# Varying a nanobody against holo-[acyl-carrier-protein] synthase

The nanobody covers a patch of holo-[acyl-carrier-protein] synthase where a helix lies beside several β-strands. Small and hydrophobic side chains mingle there with charged ones, and parts of the backbone are open to hydrogen bonding.

Target: MILGLGMDLCEIDRIQRLLENDRDRFVRRIYTQGEAAYCAARRKPPAHFAARFAAKEAFLKALGKGWRLGWTQVEVVRGSSGKPDLFLTGKAAEAAARRGVRRIHLALTHTRETAAAVVVLEGESDGEGERGD

Starting nanobody: EVQLLESGGGEVQPGGSLRLSCAASGFSVSDYLMSWYRQAPGKQREWVSTILESGSTYYAESVKGRFTISRDNAKNTLYLQMSSLRAEDTAVYYCAKIEQKLRRGNLEIIYYWGQGTLVTVKP

Computed backbone of the complex, before any changes:
């Protein structure tokens, strides 16, 4: 059953300005080294950074209110099919396991101006496992 | 093949202590998120405690300060030290290995369970 659903929109220009004005602090705070390397190697890096920012926010929304997680604990990775997937570490992994999550679905897309992400949490609980700070 | 074998359950008086063990085979306990769960008769299985690969630990509010999760990487064994036991701690206790696998278009979280060990708190 679906335990949670989250969606987020991220303006690419906002991310571009952060990359131009405060790159090292912004990137180190939000992205893993693998995410940063992947995004920086793309033809239009700000769009890829924005999509990953939206994915992390969408995951947090899917978990529900009260969770405080580290940004790098939710990583967008290249799945076996080459499509983006989430991978969790630390408190994010613990939160998902505590909720009884068994599958995490990620979809990313963008226009020229906006990146979007949708996260679906699937599992066996009937919604009684939602917790946060 | 993943195997988890719990032991150390039994009867204790209120306020007593027990140490549960979970002997693991087929994987290293230090490489995965490891947890204890419990299930009282007629109730849903509930989370008790987790130890991360990093060694960081987390506890359910009902057991904080009374239970301690730990592992011995050389013996490939997970522990739950229980103290100040109460009647509401009576349950079958399960060890769990939690694994993430990237599958076709999603992340799967796979739970491997042991058979459980019974803890009974009685006068």

All structures and binding outcomes here are computed predictions, not measurements. Numbering is sequential along each chain and follows no antibody scheme.

At the start, the binder's CDR3 runs along the target strand around I104, while CDR1, CDR2 and framework W47 meet the helix around target E94. Each mutant is built on and compared with the reference, the best design so far, which is initially the starting nanobody.

## 1. T50R/I109Q

Binder T50, in CDR2, rests against target E94. Binder I109, in CDR3, touches target V101 and R102, pairing with the latter through a backbone hydrogen bond. Predicted binding is greatly reduced. No reliable pose emerges, so the new contacts are unknown. Polar glutamine may suit the site poorly, or arginine may crowd the helix.

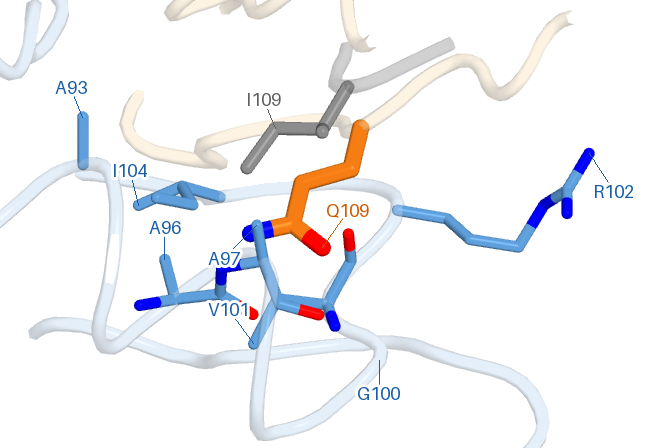
I109Q laid onto the reference pose near target V101 and R102, with the old side chain gray, the new one orange and target residues blue. Throughout, dashed lines are the polar contacts of just the one model drawn; the text follows the consensus of the predictions, so the two can differ.

## 2. L52R/I98Y/Y111L

Binder L52 lies on target G90, and binder I98 on target A97. Binder Y111 covers target A97, G100 and V101, hydrogen bonding to the backbones of A97 and V101. The mutant is far less likely to bind, by the model, and cannot be placed with confidence. Leucine lacks tyrosine's hydrogen-bonding hydroxyl, a plausible cause, although either larger side chain could also interfere.

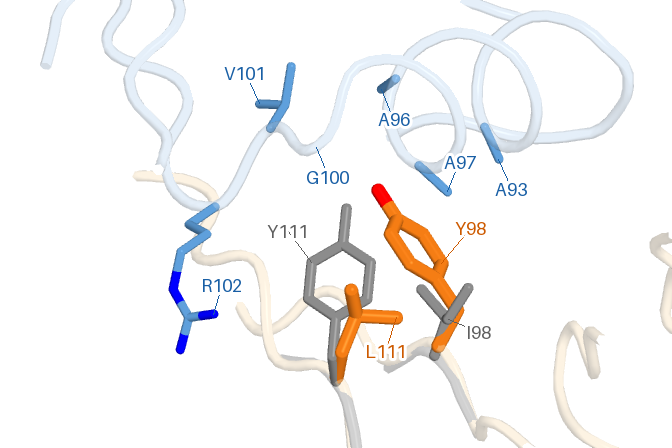
Y111L and I98Y superimposed on the reference pose, beside target A97, G100 and V101.

## 3. I98V/Y111S

Two binder residues that meet target A97 at the end of the helix become smaller. Predicted binding is sharply reduced, and the arrangement of the complex is uncertain. Serine has a hydroxyl but is probably too short to put it where tyrosine does, and valine may leave a gap.

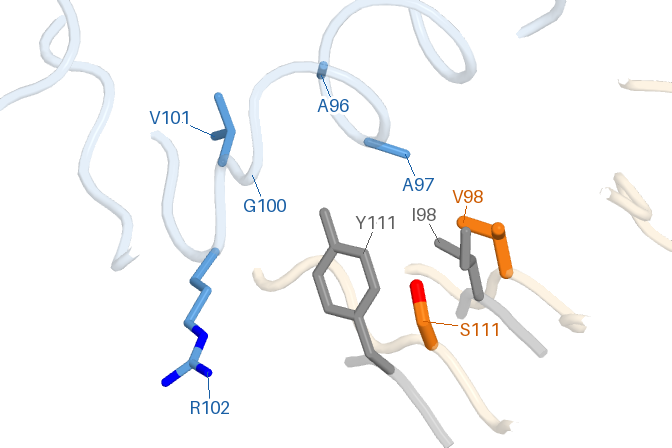
Y111S and I98V with target A97, G100 and V101.

## 4. L52Q/Q100L/G105K

Binder L52 contacts target G90, while binder Q100 lies against target F87 and L88 and hydrogen bonds to the L88 backbone. Binder G105 only grazes target D85 and H105. By the model, this mutant is much less likely to bind. Without a dependable pose, the cause stays open: leucine cannot make glutamine's side-chain bond, and replacing glycine may strain the loop.

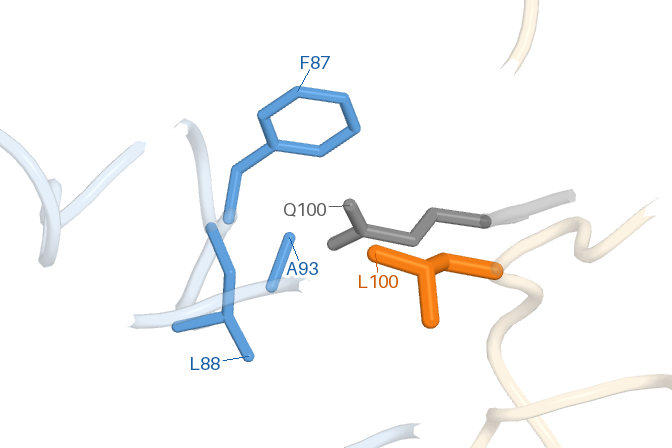
Q100L overlaid on the reference pose, with target F87, L88 and A93.

## 5. L52W/L102K

Binder leucines 52 and 102 touch target G90 and V77, respectively. Predicted binding is reduced by a wide margin, with no trustworthy placement of the nanobody. Tryptophan may be too bulky for a close approach to glycine, and lysine brings a charge to a hydrophobic contact.

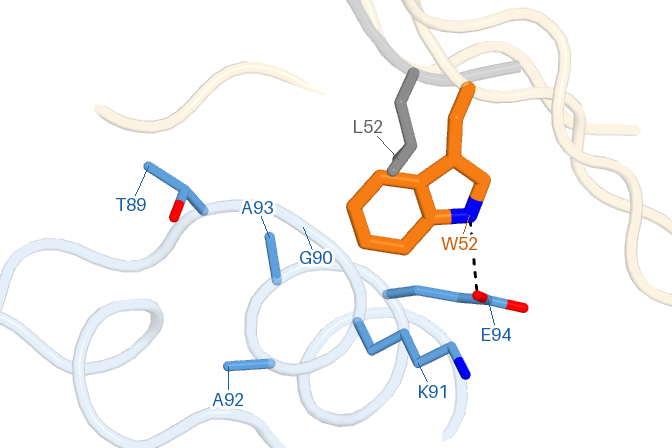
L52W near target G90, K91 and E94.

## 6. N106L/L107M/I109D

Binder N106 touches target H105 and makes a backbone hydrogen bond to target D85. Binder L107 contacts target F87 and I104, and binder L107 and I109 pair with the backbones of target I104 and R102. The mutant is far less likely to bind, by the model. Its contacts cannot be assigned, but three changes in this stretch could disturb the strand pairing.

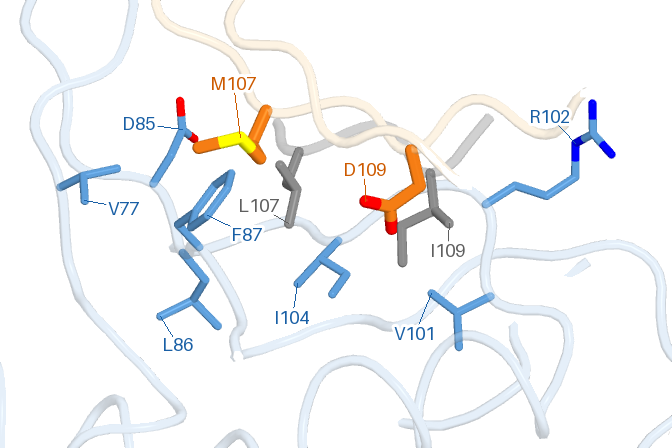
L107M and I109D placed on the reference pose, with target F87, R102 and I104.

## 7. L33R/I109D

Binder L33, in CDR1, sits on target A93 and E94, and binder I109 on target V101 and R102. Predicted binding is greatly reduced, and no convincing complex forms. Each new charge might seem to complement a target neighbor, E94 or R102, but stripping water from charged groups may cost more than such pairing returns.

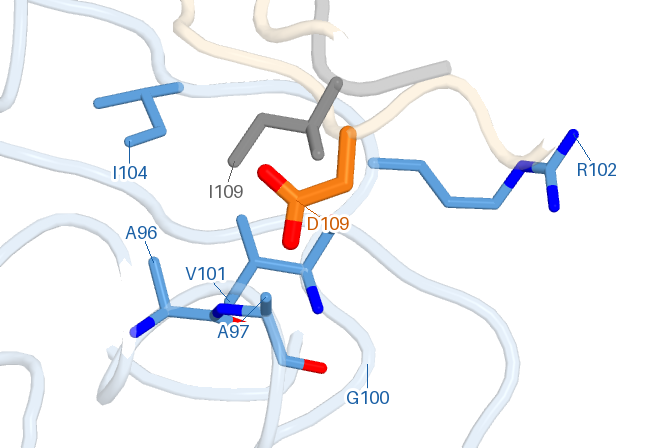
I109D laid onto the reference pose among target A97, V101 and R102.

## 8. L33R/Y111L

Binder L33 meets the target helix at A93 and E94, and binder Y111 bonds to the backbone at its end. By the model, binding is much less likely. The pose is again unresolved, though both mutations plausibly loosen the hold on the helix. Neither appears alone, so their effects cannot be separated.

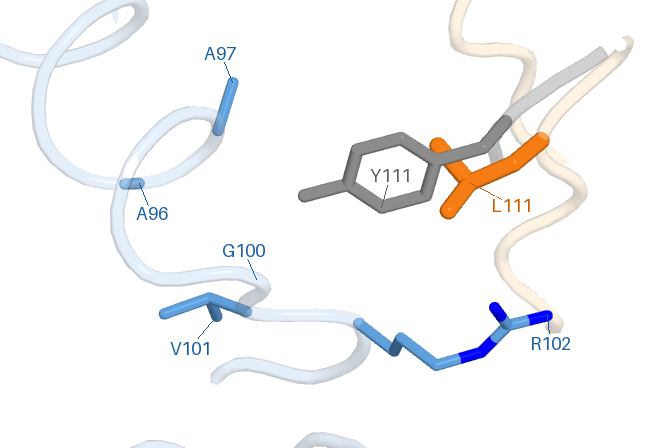
Y111L superimposed on the reference pose, next to target A97, G100 and V101.

## 9. Y58F/N106Y

Binder Y58, in CDR2, touches target E94. Binder N106 contacts target H105 and has a backbone hydrogen bond to target D85. Predicted binding is greatly improved, and this mutant becomes the reference.

Binder F58 now rests on target K91, and binder Y106 spans target R103 and H105. The D85 bond is absent, as is a former salt bridge between binder E108 and target R103. Aromatic rings pack well against histidine and the long side chains of lysine and arginine, which may outweigh those losses. Either mutation, or both, could be responsible.

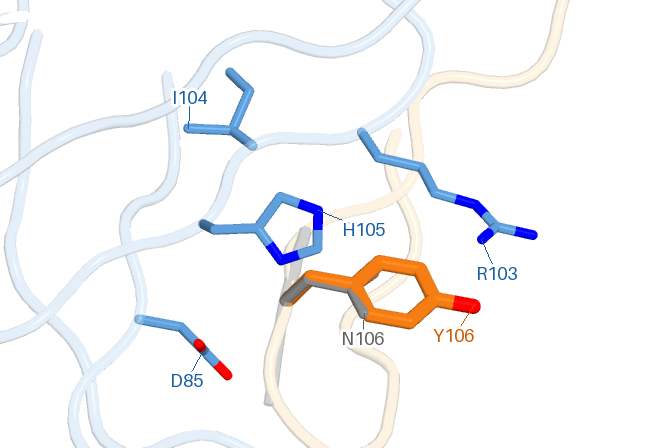
N106Y with target D85, R103 and H105.

## 10. F58Y/Q100F/I109L

Binder F58 touches target K91, binder Q100 meets target F87 and L88, and binder I109 lies on target V101 and R102. Predicted binding is reduced, so the reference stands.

Binder Y58 adds a contact with target E94, F100 adds target A93, and L109 adds target A96, A97 and I104 while keeping its backbone pairing. However, the hydrogen bond to target L88 disappears, and binder L33 leaves target E94. Extra packing may not compensate for an unpartnered backbone group.

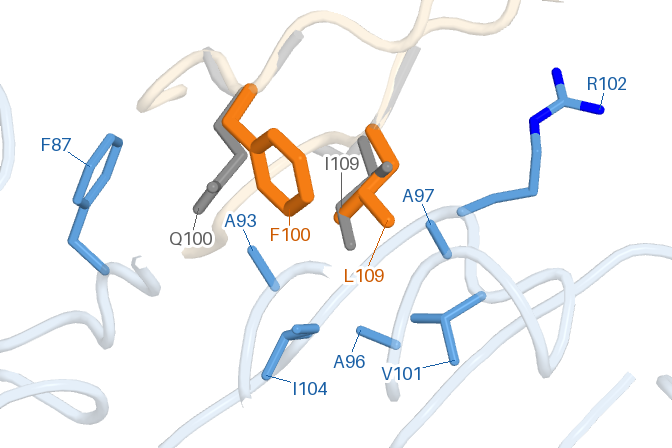
I109L and Q100F among target F87, A93, A97 and I104.

## 11. Y106L/Y111H

Binder Y106 covers target R103 and H105, and binder Y111 bonds to target A97 and V101. The mutant is far less likely to bind, by the model.

Binder L106 keeps both neighbors and regains the backbone bond to target D85, and the binder's E108 salt bridge returns. Binder H111 holds target A97 but loses G100 and V101. The restored polar contacts apparently cannot make up for the two tyrosines.

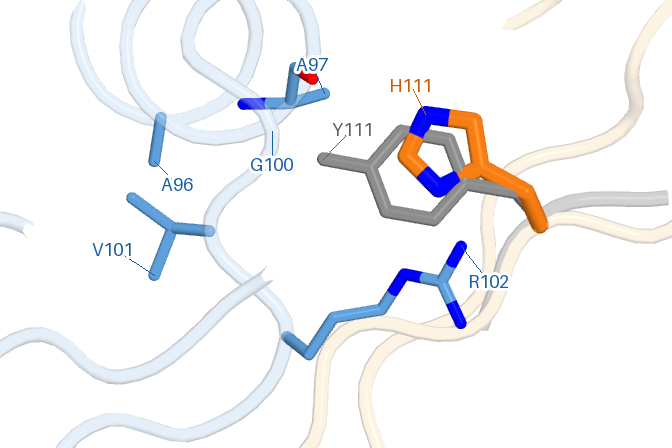
Y111H beside target A97, G100 and V101.

## 12. G105A/Y106R

Binder G105 skims target S81, D85 and H105, while binder Y106 lies on target R103 and H105. Predicted binding is sharply reduced.

Binder A105 and R106 make only glancing contacts. Farther away, binder L33 loses target E94, and binder Y111 stops packing against target V101. Target R103 may repel the new arginine, or alanine may restrict the loop's turn.

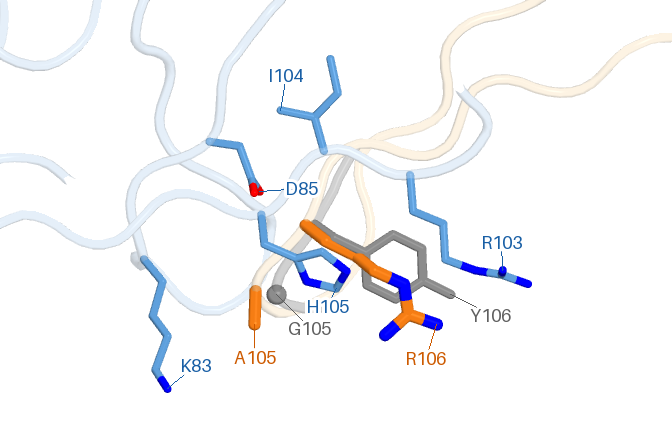
Y106R and G105A near target D85, R103 and H105.

## 13. L33Y/T50Y

Binder L33 and T50 both touch target E94, and L33 also reaches target A93. By the model, the mutant is much less likely to bind, and its position on the target is uncertain. Two large rings facing the same turn of helix may simply not fit.

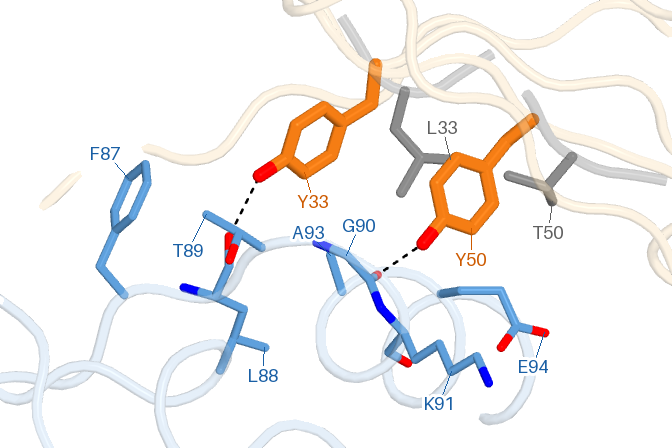
L33Y and T50Y with target G90, A93 and E94.

## 14. Y106I/Y111H

The binder's Y106, on target R103 and H105, changes together with its Y111, on target A97, G100 and V101. Predicted binding is greatly reduced.

Binder I106 retains both partners, and the D85 bond and E108 salt bridge reappear. Binder H111 touches only target A97, without hydrogen bonds. As in mutant 11, histidine's shorter reach, the missing ring at 106, or both may be to blame.

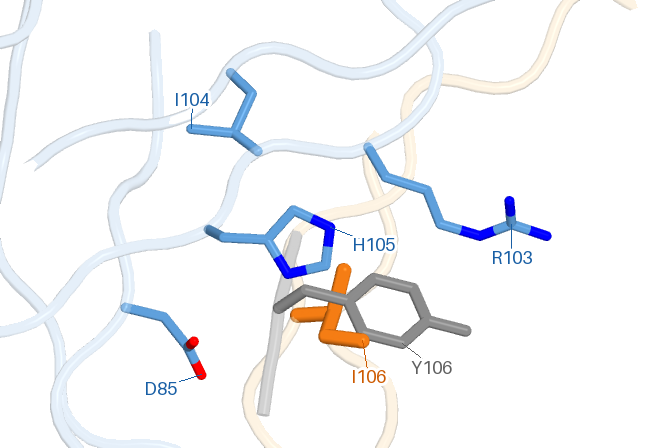
Y106I beside target D85, R103 and H105.

## 15. L102D/Y106L/I109V

In the reference, binder L102 contacts target V77 and F87, Y106 contacts target R103 and H105, and I109 contacts target V101 and R102. The mutant is far less likely to bind, by the model, and yields no reliable pose. Aspartate probably suits the hydrophobic patch poorly, while the other mutations remove packing surface.

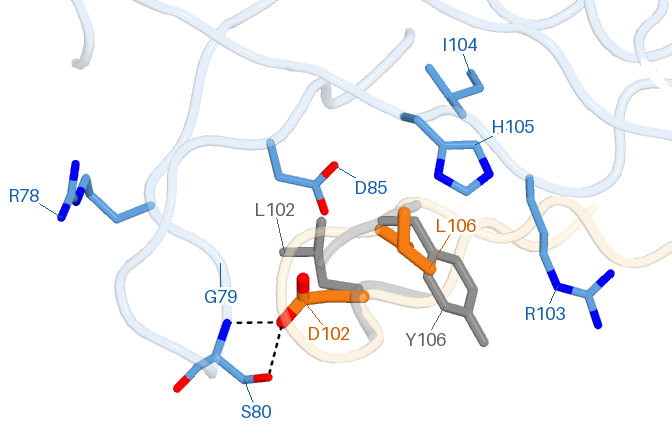
L102D and Y106L with target S80, D85, R103 and H105.

## 16. L33M/R103G/R104S

Binder L33 touches target A93 and E94. The binder's own R103 and R104 only brush the target, the first at S80 and D85, the second at S80 and S81. Predicted binding is improved, and this mutant becomes the reference.

Binder M33 keeps both helix contacts and adds target A97, binder L107 gains target L88, and binder G103 and S104 remain peripheral. Flexible methionine may fit the helix better, or removing two arginines may let CDR3 settle. No mutant separates these possibilities.

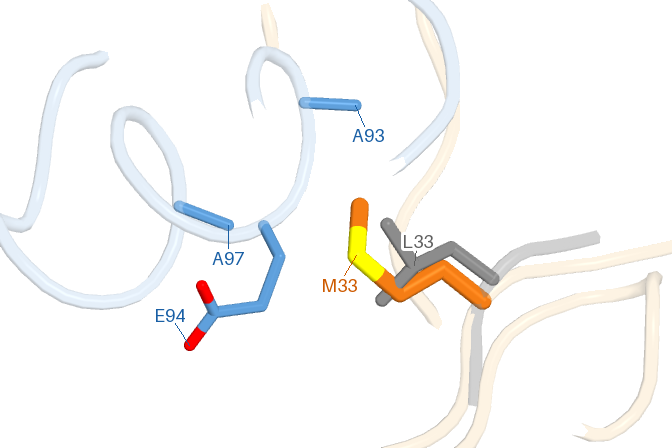
L33M with target A93, E94 and A97.

## The best design and what the target wants

Mutant 16 is the best overall, carrying L33M/Y58F/R103G/R104S/N106Y. Its predicted binding is greatly improved over the start, although confidence in the modelled interface is only moderate.

Final nanobody: EVQLLESGGGEVQPGGSLRLSCAASGFSVSDYMMSWYRQAPGKQREWVSTILESGSTFYAESVKGRFTISRDNAKNTLYLQMSSLRAEDTAVYYCAKIEQKLGSGYLEIIYYWGQGTLVTVKP

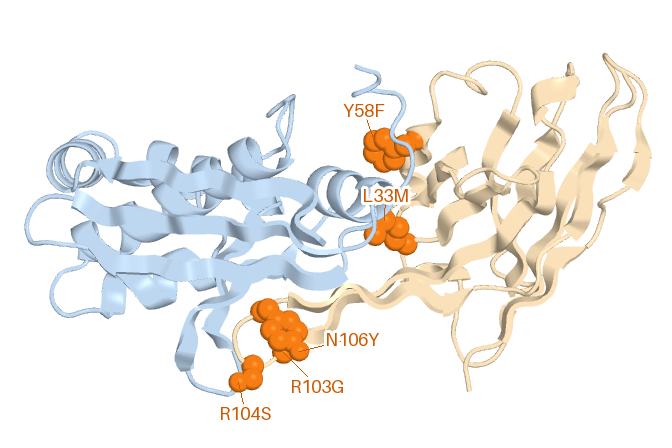
The whole final complex, with the target pale blue, the binder pale orange and side chains that differ from the start as orange spheres.

The predictions favor a CDR3 that pairs with the backbone of target R102 and I104, using hydrophobic residues at binder 109 and 107. They favor tyrosine at binder 106, across target R103 and H105, and at binder 111, where it reaches the backbone of target A97 and V101. Binder Q100 supplies a hydrogen bond to target L88, and binder L102 covers target V77. The salt bridge from binder E108 appears dispensable.

Along the helix, the favored binder has flexible, nonpolar M33, aromatic F58 and W47, and moderately sized T50, L52 and I98. Small residues suffice at binder 103 and 104.

The predictions argue against charges at binder 33, 102, 106 and 109, bulky replacements at 50 and 52, and shorter side chains at 111. Because every mutant combines mutations, these preferences for individual positions remain inferences.